# Designing a minibinder against a clostridial YaeF/YiiX amidase

The target is a permuted papain-like amidase of the YaeF/YiiX C92 family, from Clostridia.

Target sequence: MEQENKKVVTVFLTRYHSTFSDFIYYATGRGYTHASIAIDDENEYYYSFNIKGFRKEYPKRHKRRDKKSIIYRLSVSADSYEKIVKRIQEIDQNKEKFHYSRLGVLLCLLHIPARFKNRYFCSQFVTELLQLTGEIELDKSASLYLPNELPALLERQQCLCGIVWDSV

Starting binder: QKELNFDDDEEANKFAQKITDLLKKAANGDFHDFEEFRDALSKLGIGSDEDLSRRQFSRLAFKASFFLKDFDFLFSDQ

Here is the predicted structure of the unmutated complex.
């Protein structure tokens, strides 16, 4: 019965259909193709990267179709939470400088770990944010995690405190 | 295997072109297996710690060829 000053960050994984997402879906053995992260209490907004760059996304507005999705909730220290919030704010305040990393995805498929200044793909962004906490144990570079690898990663973390299935 | 880091867009574009050229050769069947592809990467100073069977490599090379048609300008952003 210890009380700790904990905060929750939420990771949202979904299977989205596009030419690019479908290609990754079939190339990687299927699963989720997009990852995003929420830091607000009501999870109204999820942050990620897509072809257009850094995005504030509203998954609750996408009710159409049989989409499979899953939510992971992670309980982290207040200090860890603030590191994530601070980083998201830094990117949001300078979003014109940040771009999607198409080459990063391709290198990830080749298992070549690489980082490019101010460029991210969706799951790389989420994984690097979680890395800031010091509470997430990675077994490889964050640049080597695709969205379909995040369930296995997150489900083995000690800070995991909730899973919500949103599939149809 | 050590993570590559690119802080300069010109250096990143040169690297992207090298990778694109190798992937086009792989899709064209220029490499017998993944080991030959990895050797070509190594000659460019690029390491990969993945080990793929010939079937897995063929699938990756084939699928990469579709991405390369859309990725010719991976770092062209203006």
């Amino acid at each position: 019965m210890e009380q700790e000053n904990k905060k929750v960050v939420t990771v949202f994984l979904t299977r989205y259909h596009s030419t690019f997402s479908d290609f990754i879906y079939y190339a990687t053995g299927r699963g989720y193709t997009h990852a995003s992260i929420a830091i607000d209490d009501e999870n109204e907004y999820y942050y990620s990267f897509n072809i257009k760059g850094f995005r504030k996304e509203y998954p609750k507005r996408h009710k159409r179709r049989d989409k499979k999705s899953i939510i992971y909730r992670l309980s982290v220290s207040a200090d860890s939470y603030e590191k994530i919030v601070k980083r998201i704010q830094e990117i949001d305040q300078n979003k014109e400088k940040f771009h999607y990393s198409r080459l990063g995805v391709l290198l990830c498929l080749l298992h070549i770990p690489a980082r490019f200044k101010n460029r991210y793909f969706c799951s790389q962004f989420v994984t690097e944010l979680l890395q800031l906490t010091g509470e997430i144990e990675l077994d490889k570079s964050a640049s080597l995690y695709l969205p379909n690898e995040l369930p296995a990663l997150l489900e083995r973390q000690q800070c995991l405190c909730g899973i919500v299935w949103d599939s149809v | 295997q050590k993570e590559l880091n690119f802080d300069d867009d010109e250096e990143a574009n040169k690297f992207a072109q090298k990778i694109t050229d190798l992937l086009k050769k792989a899709a064209n069947g220029d490499f017998h297996d993944f080991e030959e592809f990895r050797d070509a990467l190594s000659k460019l100073g690029i390491g990969s710690d993945e080990d793929l069977s010939r079937r897995q490599f063929s699938r990756l090379a084939f699928k990469a060829s579709f991405f390369l048609k859309d990725f010719d300008f991976l770092f062209s952003d203006q």

All structures and outcomes here are computed predictions, and none has been measured in the laboratory.

## The N-terminus and helix 3

Problem: The first round makes the binder substitutions E3Y in the N-terminal loop, I19V in helix 1 and F67T in helix 3. What happens?

Solution: The predicted effect is strongly negative, and the model cannot place the binder reliably. Originally, E3 hydrogen-bonds to target S141, I19 touches target L107, and F67 lies against target F20 and F23. Shrinking the latter hydrophobic side chains may leave that surface poorly covered.

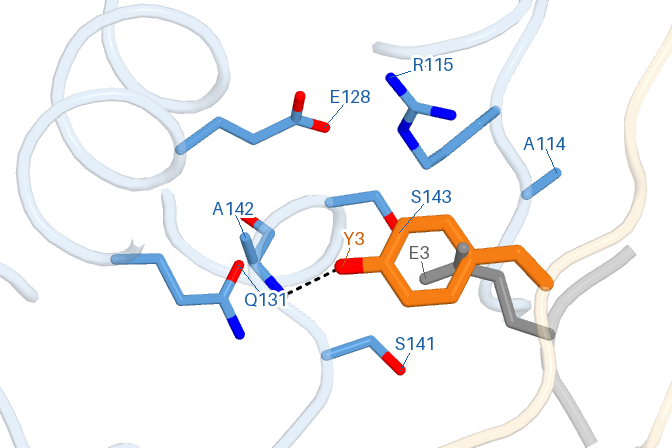
Binder E3Y near target A114, R115 and S141, with the old side chain gray, the new one orange and target residues blue. The close-ups each come from a single predicted structure, whose polar contacts are dashed; only those that persist from model to model count as bonds in the text.

Problem: How does the starting binder fare with E3L, plus E50D and F66Q in helix 3?

Solution: It underperforms badly in silico, again without a dependable pose. Leucine cannot make E3's side-chain hydrogen bond, and glutamine is a more polar partner than F66 for target F23. E50 only grazed the target, but no single cause is isolated.

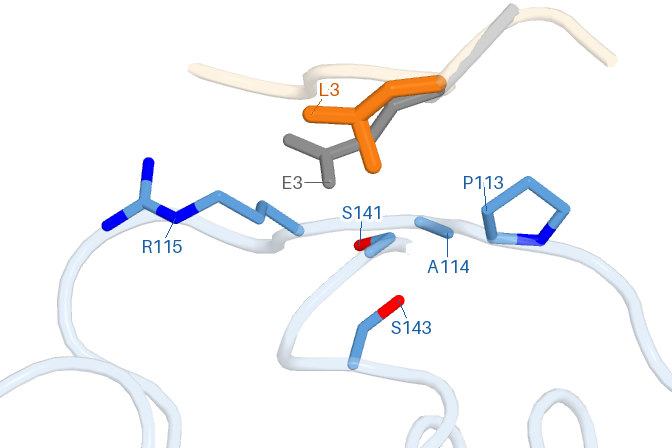
Binder E3L beside target P113, A114, R115 and S141.

Problem: What do K69A, F73E and L74Y do near the end of helix 3?

Solution: Predicted affinity increases, and this becomes the parent sequence, on which the next round builds. Positions 69 and 73 have no stable target contact before or after. Y74 keeps leucine's packing against target R102 and L103, adding hydrogen bonds to their backbone and to target S101 and R119. Tyrosine's ring and hydroxyl plausibly suit this partly polar site, although the gain belongs to the whole set.

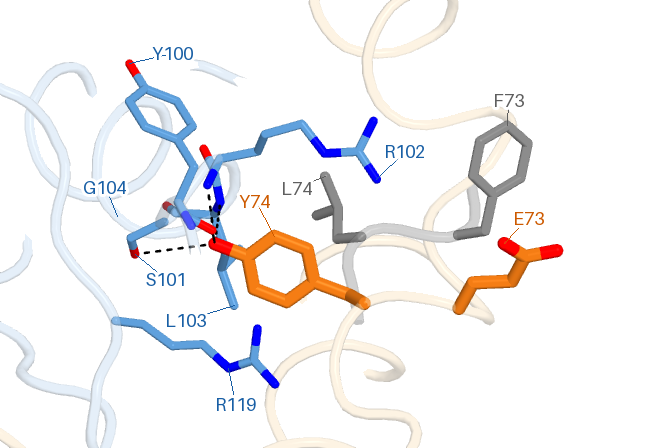
Binder L74Y and F73E, with target S101, R102, L103 and R119.

Problem: What follows from R59V, L60Y and K63R in the middle of helix 3?

Solution: Predicted affinity decreases sharply. The binder shifts: V59 loses arginine's contact with target Y26, Y60 loses leucine's contacts with target F23, L109 and L110, and R63 only brushes target F23 and A27. Tyrosine may fit poorly where leucine nestled among hydrophobic groups.

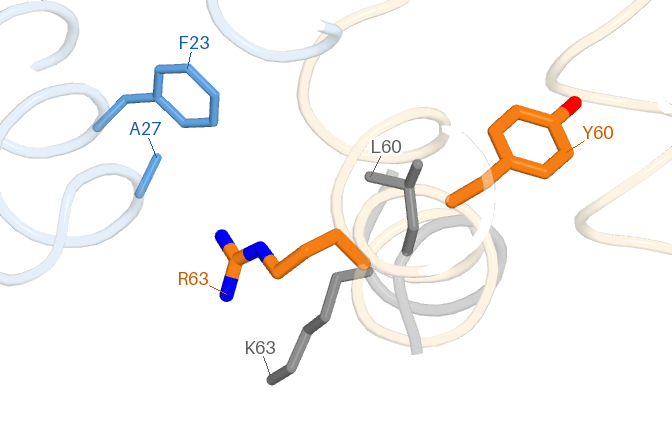
Binder L60Y and K63R with target F23 and A27, the old binder overlaid on the new pose.

## Helix 1 and the ends of helix 3

Problem: What is the effect of F15L and L23I in helix 1, with S48F in the loop before helix 3?

Solution: The variant falls far below the parent sequence in silico, with no trustworthy pose. F15 had rested on target L107 and F116, while binder L23 made only glancing contact. Phenylalanine also lacks the hydroxyl with which S48 could hydrogen-bond to the backbone of target L110.

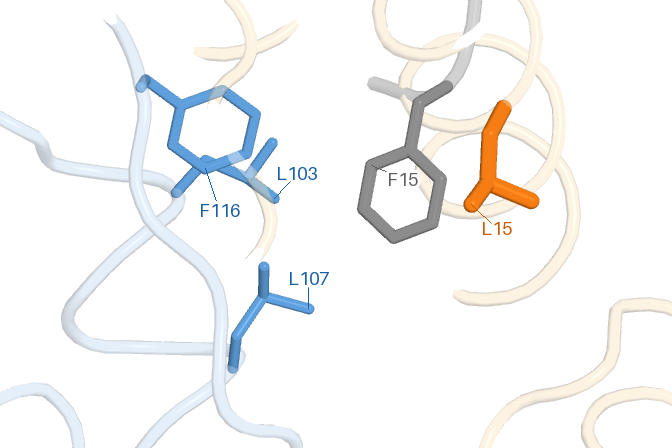
Binder F15L overlaid on the earlier pose, near target L103, L107 and F116.

Problem: How do the loop substitutions K2E, D7A and S48H combine with E50I?

Solution: The predicted effect is heavily negative, and the binder's placement becomes uncertain. K2 and D7 were marginal contacts, whereas E50 lay against target H111. A bulky ring at 48 may crowd the target backbone, as in the previous round, though neither round tests that alone.

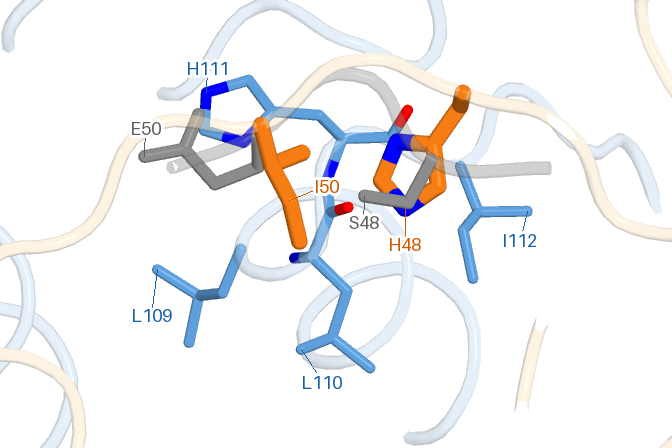
Binder S48H and E50I near target L110, H111 and I112.

Problem: Do D70M, F71L and D77S, late in helix 3, help or hurt?

Solution: This variant outperforms in silico and becomes the parent sequence. D70 hardly reached target R102, but M70 settles among target F20, F23, V105, L106 and L109. A flexible, nonpolar side chain likely suits this patch better than a carboxylate. As the binder repositions, residue 71 moves from target L103 to L106, S77 meets target R102, and binder D9 forms a salt bridge with target R119.

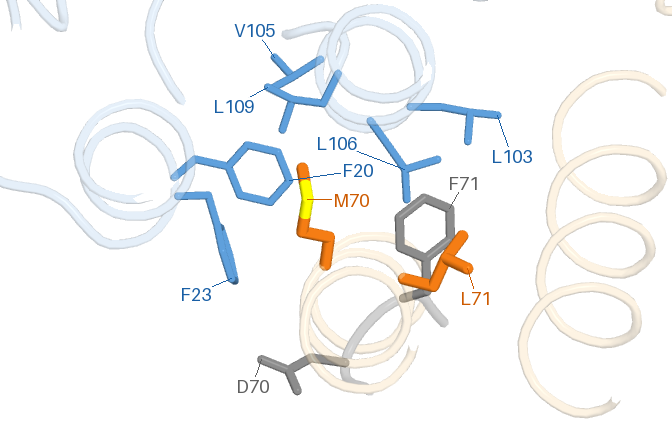
Binder D70M and F71L among target F20, F23, V105, L106 and L109, the old binder overlaid on the new pose.

## The strand and its surroundings

Problem: What comes of F6L in the binder's strand, D9H in helix 1 and Q56N in helix 3?

Solution: There is a large decrease in predicted affinity. L6 still touches target F116 but loses the backbone hydrogen bond to target K117. H9 gives up the salt bridge to target R119, and the shorter N56 bonds to the backbone of target L110 but no longer H111.

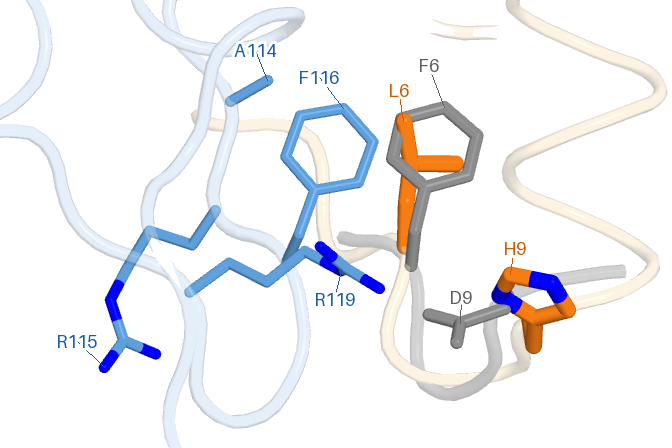
Binder F6L and D9H with target R115, F116 and R119.

Problem: How does E3Y behave alongside F6A and F15I?

Solution: The variant underperforms in silico. Y3 keeps its packing on target P113 through R115 but loses the hydrogen bond to target S141. A6 loses its backbone bond to target R115, and I15 slips off target L107. Since a pose survives here, tyrosine at 3 does not always prevent docking.

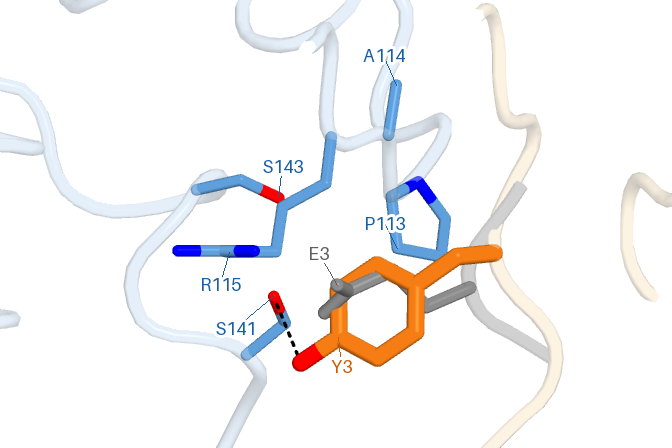
Binder E3Y against target P113, A114 and R115, with S141 nearby.

Problem: What happens with F6Q in the strand, A16S in helix 1 and L60D in helix 3?

Solution: Predicted affinity decreases steeply, and no reliable complex emerges. F6, A16 and L60 had touched target F116, L103 and L110, respectively. Each replacement offers a polar group to a nonpolar partner, probably shedding water without gaining a compensating bond.

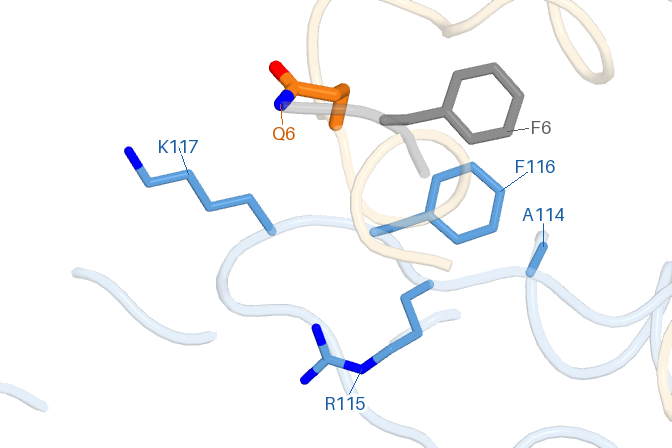
Binder F6Q overlaid on the earlier pose, beside target R115, F116 and K117.

Problem: Consider D7F just after the strand, with A16D, F67V and L71N. Which way does the prediction move?

Solution: The effect is strongly negative, leaving the pose unresolved. D7 was peripheral, but A16 touched target L103, F67 covered target L106, L109 and L110, and L71 met target L106. Charge, reduced bulk and polarity, respectively, seem ill matched to these leucines.

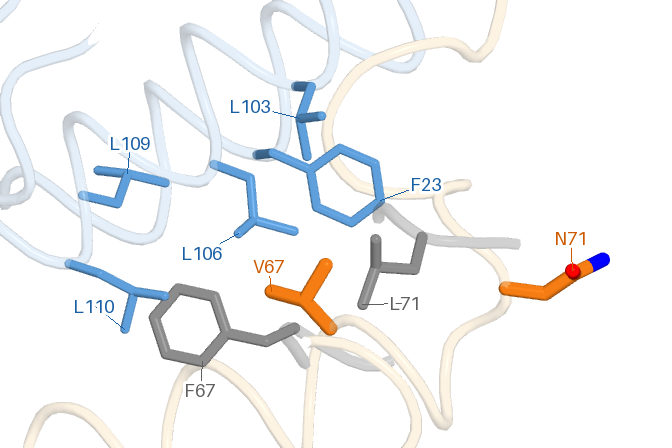
Binder F67V and L71N overlaid on the earlier pose, facing target L103, L106, L109 and L110.

Problem: What if the strand takes L4V and F6D while helix 3 takes Y74Q?

Solution: In silico the design underperforms by a wide margin and finds no convincing pose. L4 and F6 had paired with the target backbone from P113 to K117. Aspartate is a poor strand former, and the substitutions also remove aromatic rings from target F116 and L103, so both regions may suffer.

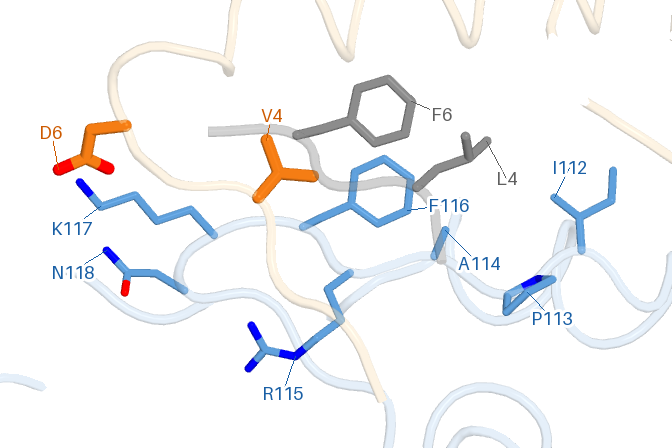
Binder F6D and L4V overlaid on the earlier pose, along target P113 through K117.

Problem: What does E3T do together with Q56R, K63H and F66L in helix 3?

Solution: The predicted effect is positive, making this the parent sequence. R56 keeps glutamine's hydrogen bonds to the backbone of target L110 and H111 and adds packing on target I112, which may explain some of the gain. T3 still lies along target P113 through R115 without bonding to S141, so that bond appears dispensable. H63 skims target Y26 and A27, while L66 retains target F23 and A27 but leaves L109.

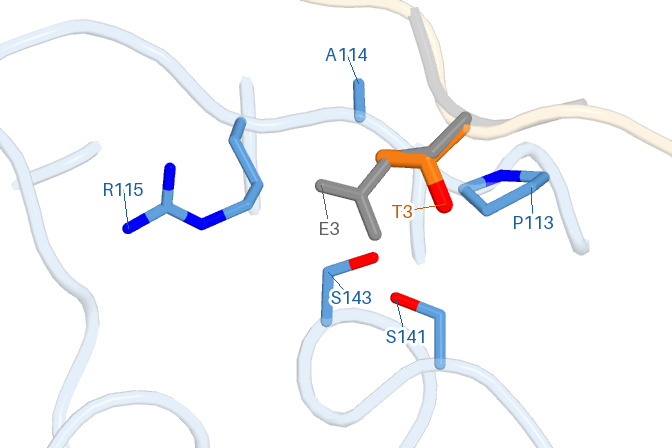
Binder E3T alongside target P113, A114, R115 and S141.

Problem: How do Q1L at the N-terminus, F6H and R56F compare with the parent sequence?

Solution: They bring a large decrease in predicted affinity. L1 and H6 preserve their predecessors' contacts, but F56 only grazes target L110, and nearby binder R59 and L60 lose their contacts too. Phenylalanine's side chain cannot donate hydrogen bonds, so position 56 is a likely contributor.

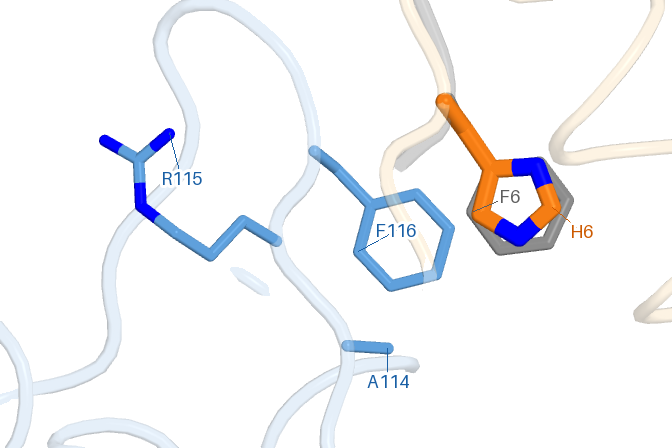
Binder F6H next to target A114, R115 and F116.

## Across the helices and flanking loops

Problem: What results from K2P near the N-terminus, I19L in helix 1 and A40V in helix 2?

Solution: Predicted affinity is essentially unchanged, and the parent sequence stays. L19 packs more firmly against target L106 than isoleucine did, P2 remains at the fringe of target P113, and V40 makes no lasting target contact. An added contact need not improve a design.

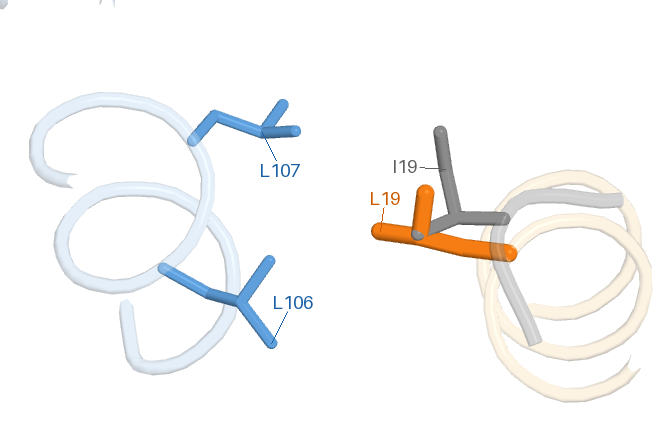
Binder I19L near target L106 and L107.

Problem: Where does D7Q lead when joined by L52F and R55E early in helix 3?

Solution: The predicted effect is negative. Positions 7 and 55 engage the target little either way, but F52 loses leucine's packing on target H111. Binder R56 and R59 also lose hydrogen bonds to the backbone of target L110 and L109, respectively, suggesting that this end of the helix is unseated.

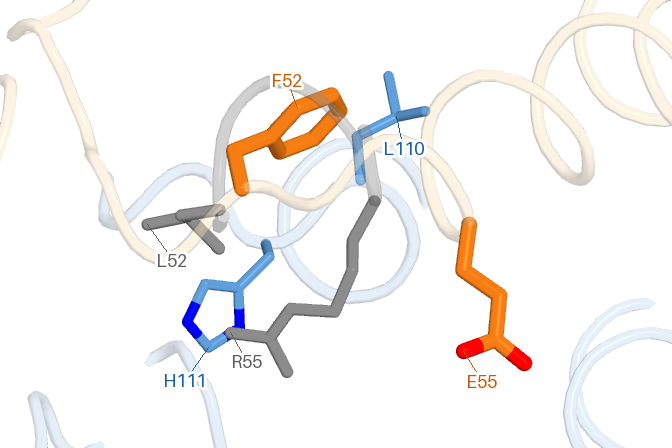
Binder L52F and R55E near target L110 and H111.

Problem: What about I46D in the loop after helix 2, with R56P, R59F and F67L?

Solution: This combination underperforms severely in silico. D46 leaves target I112, P56 and F59 lose the arginines' hydrogen bonds to the target backbone, and L67 keeps only L110 among phenylalanine's target partners. Proline may also distort helix 3.

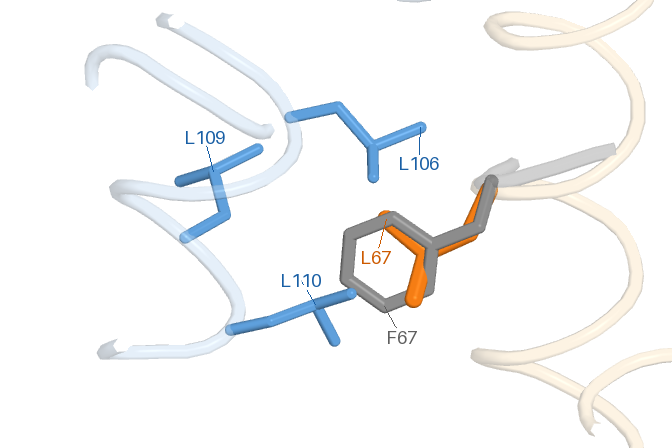
Binder F67L facing target L106, L109 and L110.

Problem: How does the binder respond to L4I in the strand, with Y74T and S77K?

Solution: Predicted affinity decreases greatly. I4 preserves the strand pairing, but T74 no longer reaches target L103 and K77 leaves target R102, perhaps through charge repulsion. Binder D9 also loses its salt bridge to target R119, and a new one between binder E73 and target R102 apparently fails to compensate.

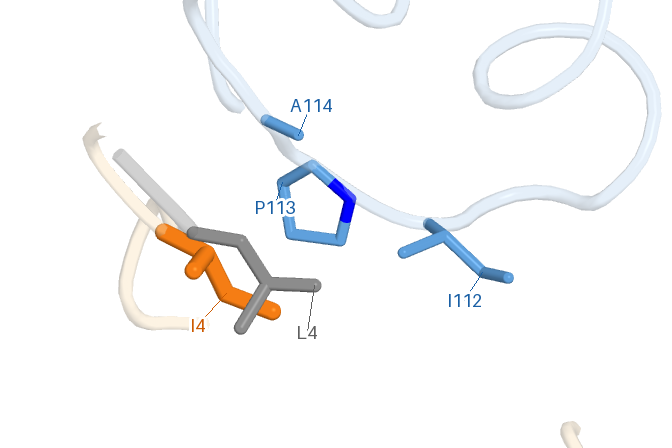
Binder L4I beside target I112, P113 and A114.

## What the target wants

The best design carries forward K69A, F73E and L74Y; D70M, F71L and D77S; and E3T, Q56R, K63H and F66L. It far outperforms the starting binder in silico, with a confidently predicted interface.

Final sequence: QKTLNFDDDEEANKFAQKITDLLKKAANGDFHDFEEFRDALSKLGIGSDEDLSRRRFSRLAFHASLFLAMLDEYFSSQ

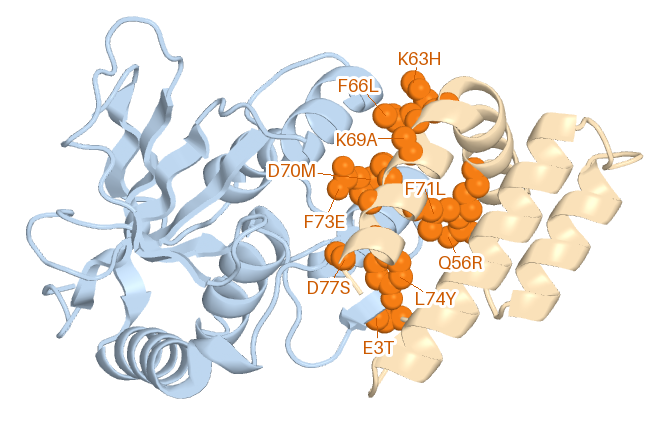
The final complex, with the target pale blue, the binder pale orange and side chains that differ from the start as orange spheres.

Because substitutions always came in groups, individual preferences are inferences. The predictions favor nonpolar coverage of the target's helical patch around F20, F23 and L103 through L110, supplied by binder A16, L60, L66, F67, M70 and L71. They also favor binder L4 and F6 pairing with the target backbone from P113 to K117, with F6 resting on target F116.

Around the edges, the favored side chains mix packing with polar chemistry. Binder R56 and R59 hydrogen-bond to the backbone of target L109 through H111, with binder L52 and I46 packing nearby. Binder Y74 spans target R102 and L103, and binder D9 complements the charge of target R119.

The predictions argue against polar residues at binder positions 16, 60 and 71, smaller side chains at 67, and replacing F6 or Y74. They also disfavor bulky rings at 48, and residues at 56 and 59 that cannot hydrogen-bond to the target's backbone.